# Reading a Nanobody Interface on a HicA Toxin

The surface covered by this nanobody spans several strands, their neighboring loops and one side of a helix. It belongs to a bacterial HicA family toxin from a type II toxin-antitoxin system, and it offers nonpolar patches, exposed backbone groups and several basic side chains.

Target sequence: MGNKEYPANKSYTQEEFRKIAEELGWTVSKARGKGSHYFASKEGEKGFPIPQKLKKGLQESIKKRLGLK

Starting nanobody: EVQLLESGGGEVQPGGSLRLSCAASGFTVSSSFMSWYRQAPGKQREWVSTILPDGSIFYAESVKGRFTISRDNAKNTLYLQMSSLRAEDTAVYYCAKSADDDWESMRLSGRIYWGQGTLVTVKP

Predicted structure:
């Protein structure tokens, strides 16, 4: 089930996911060098990557990790 | 069966260096989402660094420039080279493997296989 501000049935870009993650208390790190991936981390939580290319499965997985569904 | 065996912890002076190792069995390190976490006394476990199968590398801001994550595919081993160590780096360091390493789908269940940890003590 989605957050009122961030509906679960909406598709988000990498940058939108970074913003959502930061607003929900996650720190988002960028890959070292030329990498395009981000990594979301939060004290006491298991971290996860946020890739630039967001297939539907990746969208749904990230939404679950952020608590939007 | 997945096993993670950390080693290389010990006592060092401020500014010193240590290399942590995580010997893995039951899976291939180079195909897995591999991480180091640490837990200082009285604190929650915190993320330190991650290396992805495609070689992308990430560091927590507190260790960036001082720690280097790497792997040796022939030895199926993950490493953390720590330098310029500080008292606040004192913690038990854990090797971690994501249970859901499907890069294409990234089924991020949140389950992690943990090693037993190796203690790093940086003297005040």
């Amino acid at each position: 089930m989605g957050n009122k501000e961030y509906p679960a049935n909406k598709s988000y870009t990498q940058e939108e996911f970074r913003k959502i993650a930061e607003e929900l208390g996650w720190t988002v790190s960028k890959a070292r060098g030329k990498g395009s991936h981000y990594f979301a981390s939060k004290e006491g939580e298991k971290g996860f990557p946020i890739p630039q290319k967001l297939k539907k499965g990746l969208q749904e997985s990230i939404k679950k990790r952020l608590g939007l569904k | 069966e997945v096993q993670l065996l950390e080693s290389g912890g010990g006592e060092v002076q401020p500014g010193g260096s240590l290399r942590l190792s995580c010997a893995a069995s039951g899976f291939t390190v180079s195909s897995s989402f591999m991480s180091w976490y640490r837990q200082a006394p009285g604190k929650q476990r915190e993320w330190v660094s991650t290396i992805l199968p495609d070689g992308s590398i990430f560091y927590a801001e507190s260790v960036k420039g001082r720690f280097t994550i790497s792997r040796d595919n022939a030895k199926n081993t993950l490493y953390l080279q720590m330098s310029s160590l500080r008292a606040e780096d004192t913690a038990v360091y854990y090797c971690a493997k994501s249970a859901d390493d499907d890069w294409e789908s990234m089924r991020l269940s949140g389950r992690i296989y943990w090693g037993q940890g190796t203690l790093v003590t940086v003297k005040p």

Residues are numbered sequentially along each chain, without an antibody numbering scheme. The binder's second recognition loop, CDR2, lies against the target between Ser29 and Phe39. CDR1 touches target Pro49, the framework meets the stretch from target Phe39 to Gly47, and CDR3 reaches target His37, Lys46 and the helix around Leu58 and Ser61.

All structures and binding effects here are computed rather than measured, so they may be mistaken. Each candidate is made from, and compared with, the best design so far, called the template.

## 1. F33L

What happens when leucine replaces the aromatic ring at CDR1 position 33?

Result: Predicted binding is improved, and F33L enters the template. Both side chains rest against target Pro49, so the smaller leucine may simply fit there more comfortably. The contacts do not establish why, since the framework also loses a contact with target Glu43 and a backbone hydrogen bond to target Gly44.

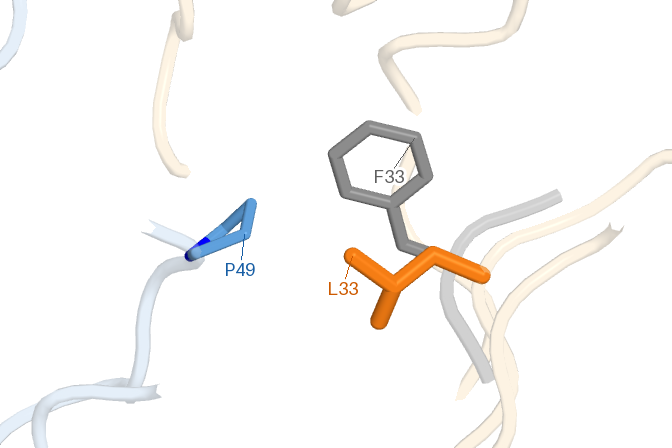
F33L beside target Pro49, with the old side chain in gray, the new one in orange and target residues in blue. The close-ups each come from a single predicted structure, whose polar contacts are dashed; the text goes by what most predictions agree on, which may be fewer bonds.

## 2. F58Y

How does adding a hydroxyl to the ring at CDR2 position 58 affect the design?

Result: Predicted affinity decreases. Tyrosine keeps the contacts with target Ser29, Lys30, Ala31, His37, Tyr38 and Phe39, and adds a hydrogen bond to the His37 backbone. In this template, that bond may not repay the cost of removing water from the hydroxyl.

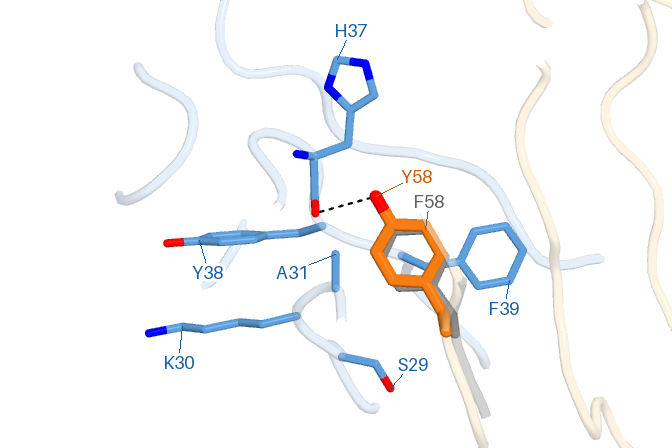
F58Y among target Ser29 to Ala31 and His37 to Phe39.

## 3. S56Y

What follows when a small CDR2 serine becomes tyrosine?

Result: Predicted binding is reduced. Binder Ser56 only grazes target Ala31, Gly35 and His37, whereas tyrosine presses against Ala31 and His37. More contact brings no benefit here, perhaps because a bulky ring sits awkwardly against this target loop.

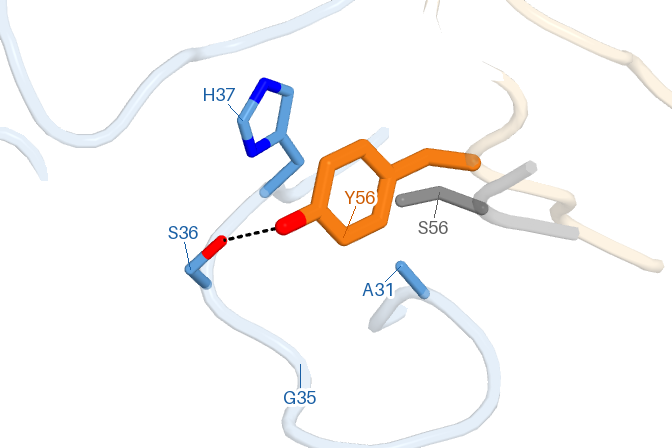
S56Y near target Ala31, Gly35, Ser36 and His37.

## 4. T50L

What does a larger, more hydrophobic side chain do at CDR2 position 50?

Result: Predicted affinity decreases sharply. Binder Thr50 sits against target Phe39, but the leucine variant cannot be placed reliably on the target. Crowding is a plausible cause, though there are no dependable new contacts to confirm it.

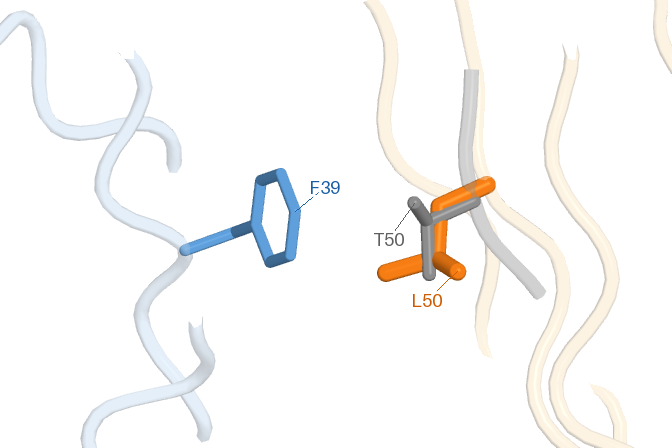
T50L beside target Phe39.

## 5. F58L + R107N + I112Q

How does leucine at position 58 combine with two amide side chains in CDR3?

Result: The combination reduces predicted binding. Binder position 58 loses its contacts with target Ser29 and His37, and Gln112 merely brushes target Lys46, where isoleucine had packed. Binder position 107 stays marginal to target Ser61. Lost packing could explain the decline, but no single edit can be blamed.

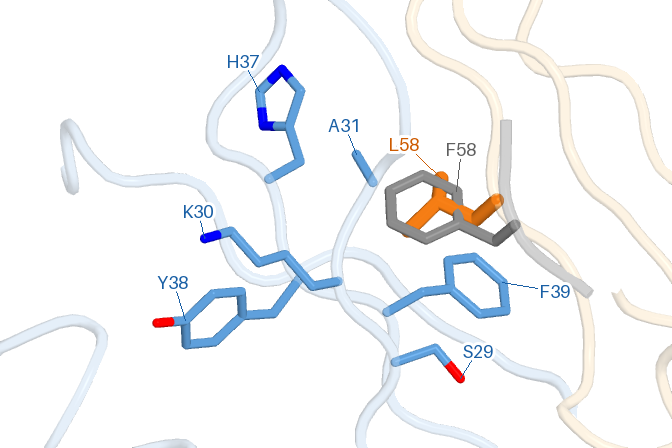
F58L among target Ser29 to Ala31 and His37 to Phe39.

## 6. L33D

What is the effect of a negative charge at CDR1 position 33?

Result: Predicted affinity decreases. The template's leucine lies against target Pro49, while the aspartate variant yields no trustworthy bound arrangement. A proline ring offers no partner for a carboxylate, which suggests why a nonpolar residue suits this spot.

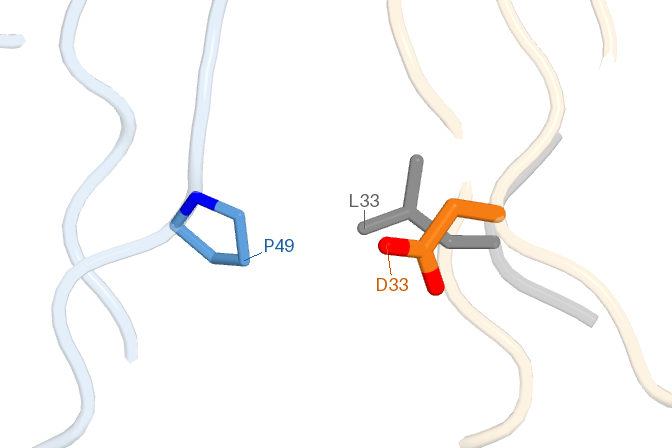
L33D beside target Pro49.

## 7. T50D + I57V + R107L

How does the design respond to aspartate and valine in CDR2, together with leucine in CDR3?

Result: Predicted binding is greatly reduced. In the template, Thr50 contacts target Phe39 and Ile57 shares a backbone hydrogen bond with target Arg32. The candidate's placement is too uncertain to read. Burying a charge against Phe39 could be costly, although the other edits may contribute.

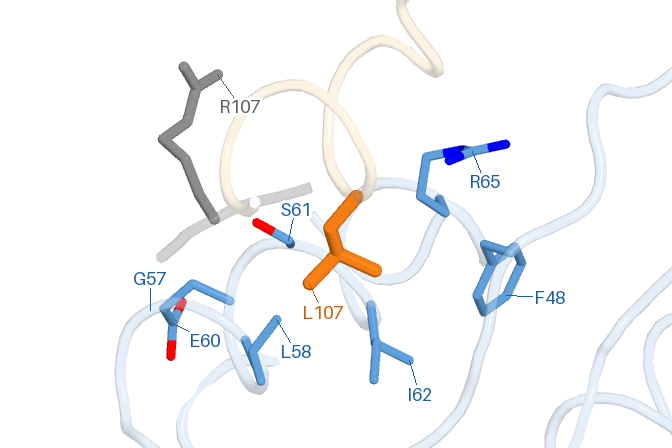
R107L, with the variant overlaid on the earlier pose, near target Phe48, Leu58, Ser61 and Arg65.

## 8. Y59W

What changes with a larger aromatic ring at CDR2 position 59?

Result: Tryptophan reduces predicted binding. Either ring lies against target Arg32, and the framework even regains its contacts with target Glu43 and Gly44. The contacts leave the preference for tyrosine unexplained.

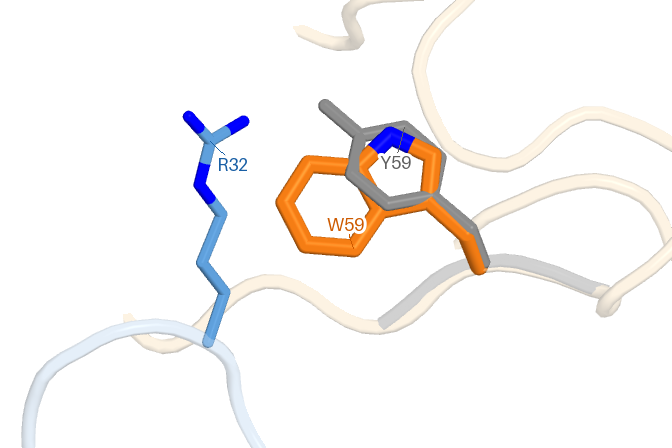
Y59W beside target Arg32.

## 9. F58L

How does leucine at binder position 58 fare on its own?

Result: Predicted affinity decreases. Leucine retains most of phenylalanine's neighbors but no longer reaches target His37, as in candidate 5. A broad, flat ring probably spans this patch better than a branched aliphatic chain.

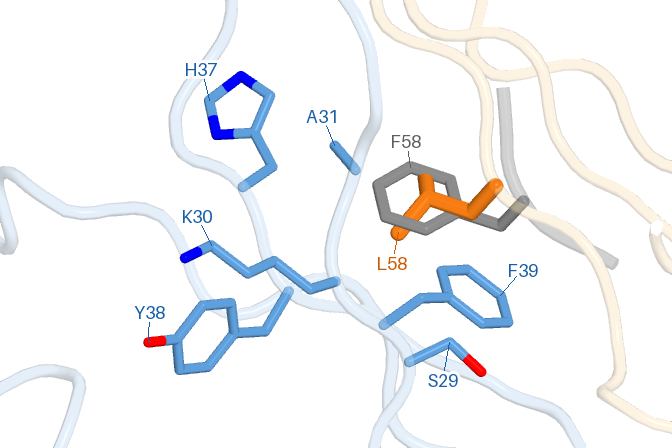
F58L with target Ser29 to Ala31 and His37 to Phe39.

## 10. S56Y + E104F + L108A

What comes of adding two aromatic rings while shortening a CDR3 leucine?

Result: There is a large decrease in predicted affinity. The template's Leu108 packs against target Pro49, Leu58 and Ser61, while its Ser56 and Glu104 make only glancing contacts. No reliable complex emerges for the candidate, so the effects of added bulk, lost charge and lost packing cannot be separated.

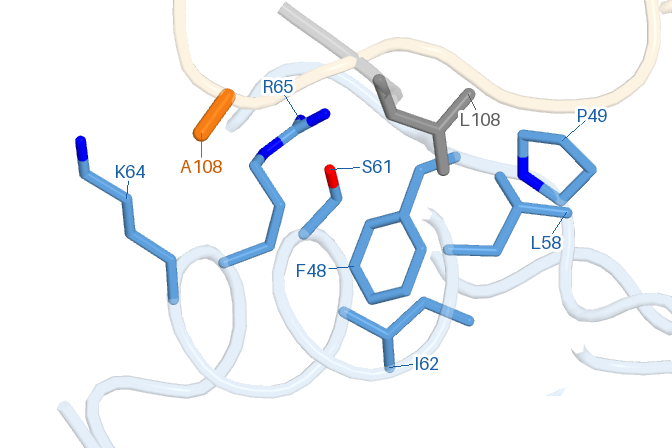
L108A, with the variant overlaid on the earlier pose, near target Phe48, Pro49, Leu58, Ser61 and Ile62.

## 11. L108N

What happens if that same leucine becomes a polar asparagine?

Result: Predicted binding is essentially unchanged, and the template is kept. Binder position 108 gives up its packing and its hydrogen bond with target Ser61, leaving no consistent contact. Meanwhile, binder Met106 settles against target Ser61 and Ile62, so CDR3 may compensate by rearranging.

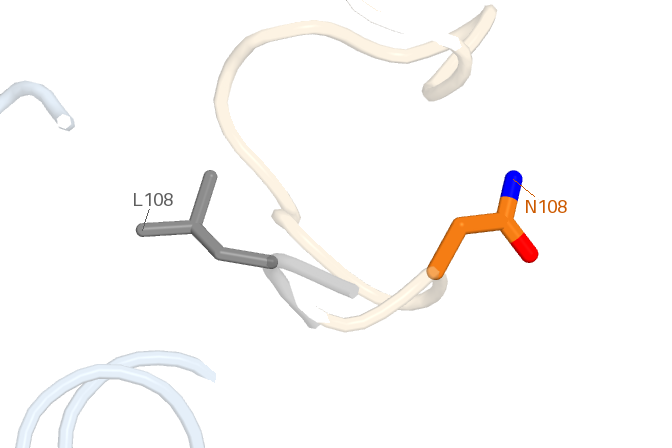
L108N, with the old binder overlaid on the new pose and no target residue close enough to draw.

## 12. I57T + F58Y + S98D

How do two added hydroxyls in CDR2 combine with an aspartate in CDR3?

Result: Predicted affinity increases, and all three edits join the template. Binder Thr57 preserves the backbone hydrogen bond with target Arg32, and binder Tyr58 bonds to the backbone of target His37. Binder Leu33 also reaches target Phe39.

Binder Asp98 has no stable contact, though its charge could complement the basic target at a distance. Because F58Y alone was unfavorable, the accompanying edits appear to matter, but their shares are unknown.

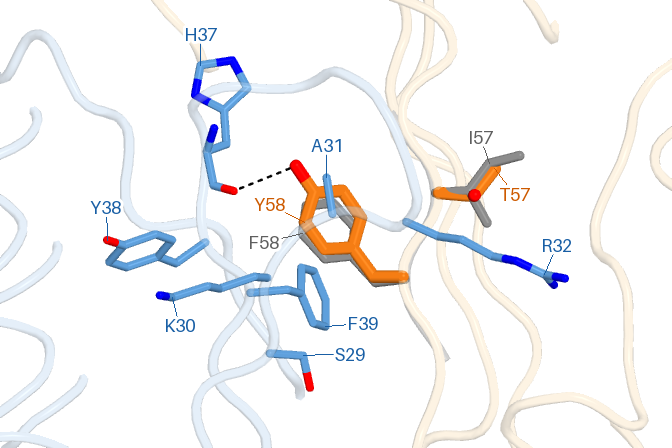
F58Y and I57T with target Ser29 to Arg32 and His37 to Phe39.

## 13. T57L + M106I + R111F

What do three hydrophobic replacements across CDR2 and CDR3 do?

Result: They leave predicted binding about unchanged and are not carried forward. The bond to target Arg32 survives, as expected for one made between backbones. Binder Ile106 gains a backbone hydrogen bond with target Leu58, binder Phe111 skims target Lys46, and binder Leu108 loses contact with target Ile62. These shifts may cancel out.

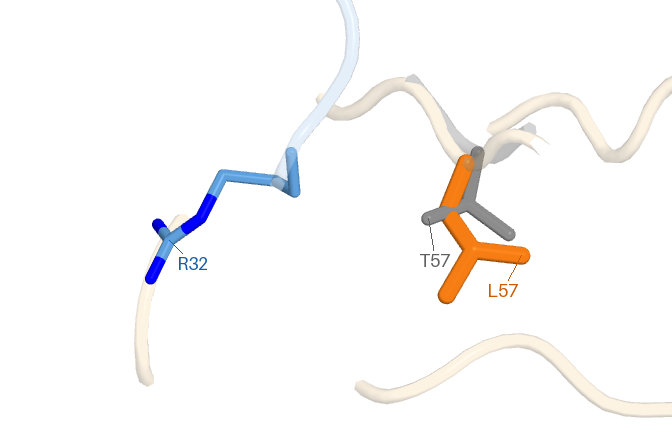
T57L beside target Arg32.

## 14. Y59P

How does proline compare with tyrosine at CDR2 position 59?

Result: Predicted binding is strongly reduced. Proline still touches target Arg32, so the contacts alone do not account for the drop. It lacks both an aromatic face and a backbone NH, and might disturb the binder strand that positions Thr57 and Tyr58.

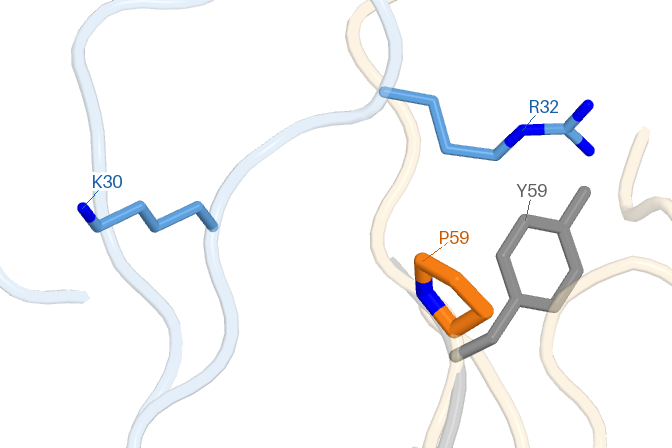
Y59P near target Lys30 and Arg32.

## 15. S56D

What does an acidic residue at binder position 56 do beside a basic target loop?

Result: Predicted affinity decreases markedly. Serine lightly touches target Ala31, Lys34 and Gly35, whereas aspartate lies against Ala31 and forms no salt bridge. An unpaired charge against a nonpolar group may be the cost. Like tyrosine here, aspartate also takes more room than serine.

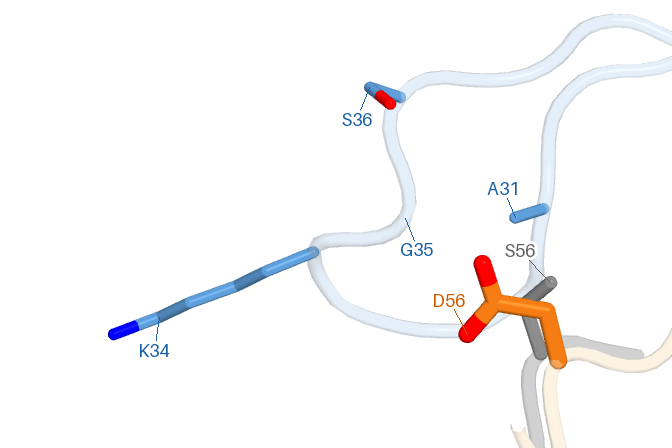
S56D near target Ala31, Lys34, Gly35 and Ser36.

## 16. Y58F

What happens when position 58 returns to phenylalanine, with binder Thr57 and Asp98 in place?

Result: The reversal reduces predicted binding. The ring keeps its packing and picks up target Ser29, but the hydrogen bond to the target's His37 backbone disappears. This single edit shows that tyrosine is favored in the present template. Candidate 2 gave the opposite preference, so the hydroxyl's value seems to depend on its surroundings.

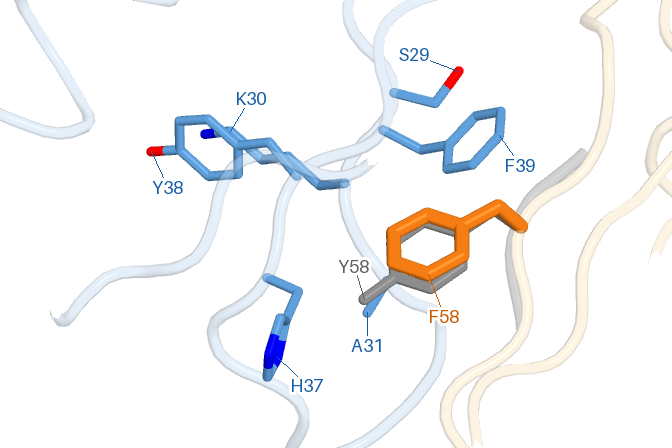
Y58F among target Ser29 to Ala31 and His37 to Phe39.

## 17. Y58F + R107L + I112P

How does that reversal behave alongside leucine and proline in CDR3?

Result: Predicted affinity decreases. Binder Leu107 gains packing with target Pro49 and a backbone hydrogen bond to target Lys46, which binder Pro112 also contacts. However, the bond to target His37 is gone, and binder Leu33 leaves target Phe39. The CDR3 gains apparently fail to offset the losses.

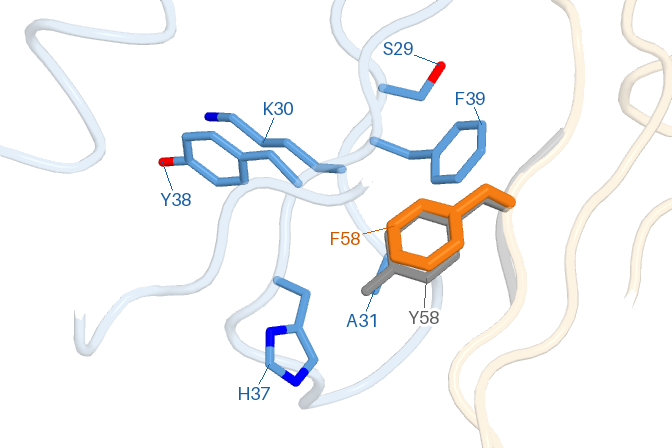
The Y58F edit of this candidate, with target Ser29 to Ala31 and His37 to Phe39.

## 18. Y58F + L108A + I112P

What if Phe58 and Pro112 in the binder are paired with alanine at 108?

Result: Predicted binding is reduced by a wide margin. The template's Leu108 contacts target Phe48, Pro49, Leu58, Ser61 and Ile62, while alanine hardly reaches Ser61. The bond to target His37 is also missing. Lost hydrophobic packing may deepen the decline, but L108A is not isolated, and an earlier template tolerated asparagine there.

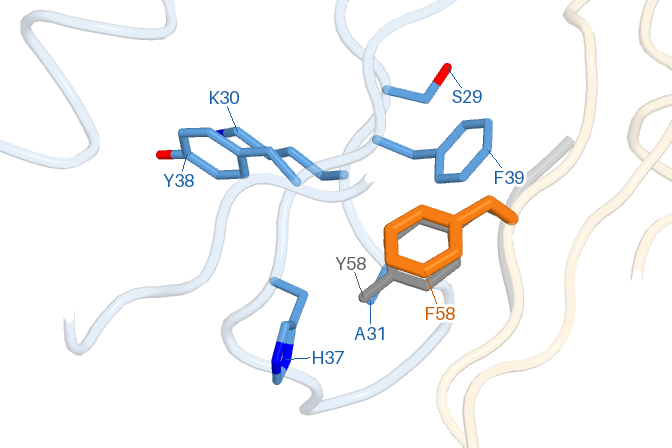
Y58F in this combination, beside target Ser29 to Ala31 and His37 to Phe39.

## 19. M106H

What is the effect of histidine in place of methionine at CDR3 position 106?

Result: Predicted binding is improved, and M106H enters the template. Both residues only skirt target Gly57 and Leu58. Elsewhere, binder Trp103 gains contact with target Pro51, and binder Glu104 forms a hydrogen bond to target His37. The benefit may therefore be indirect, through a change in how CDR3 sits.

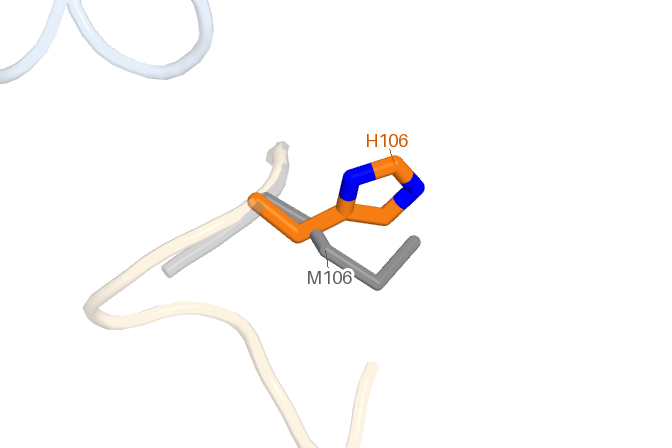
M106H, with no target residue close enough to draw.

## What this target wants from a binder

The best design is candidate 19, which carries F33L + I57T + F58Y + S98D + M106H. Its predicted binding is greatly improved over the start, and its interface is modelled with confidence.

Final nanobody: EVQLLESGGGEVQPGGSLRLSCAASGFTVSSSLMSWYRQAPGKQREWVSTILPDGSTYYAESVKGRFTISRDNAKNTLYLQMSSLRAEDTAVYYCAKDADDDWESHRLSGRIYWGQGTLVTVKP

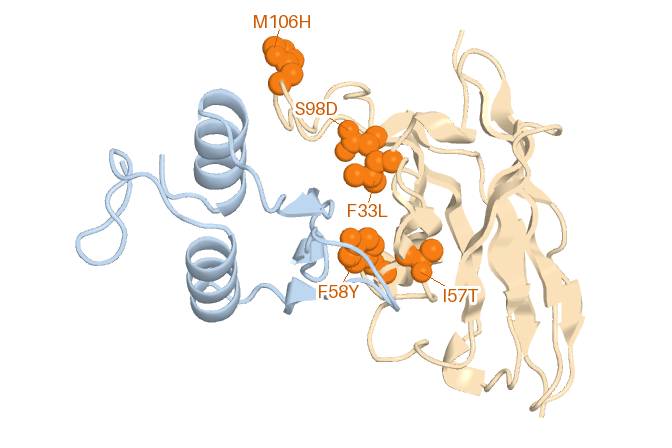
The final complex, with the target in pale blue, the binder in pale orange and side chains that differ from the start as orange spheres.

In CDR2, the predictions favor an aromatic ring at 58 to cover the target patch around Ala31, His37 and Phe39, with tyrosine preferred once binder Thr57 and Asp98 are present. They also favor compact threonine at 50 against target Phe39, small serine at 56, and tyrosine at 59 against target Arg32. Binder position 57 bonds through its backbone and appears more permissive.

In CDR1, leucine at 33 is the preferred partner for target Phe39 and Pro49. The unedited framework contributes too: binder Trp47 covers target Phe39 and Ser41, while binder Tyr37 and Arg45 bond to the target backbone.

In CDR3, the predictions favor histidine at 106, with binder Trp103 and Glu104 engaging target His37. Binder Leu108 against the helix and Ile112 against target Lys46 are reasonable to keep, though neither is shown to be essential.

The predictions argue against leucine at 50, aspartate at 33 or 56, a bulky ring at 56, leucine at 58, and tryptophan or especially proline at 59. Combinations containing T50D or L108A also fare very poorly. Extra contacts alone do not ensure higher predicted affinity, so each edit is best judged in the template that will carry it.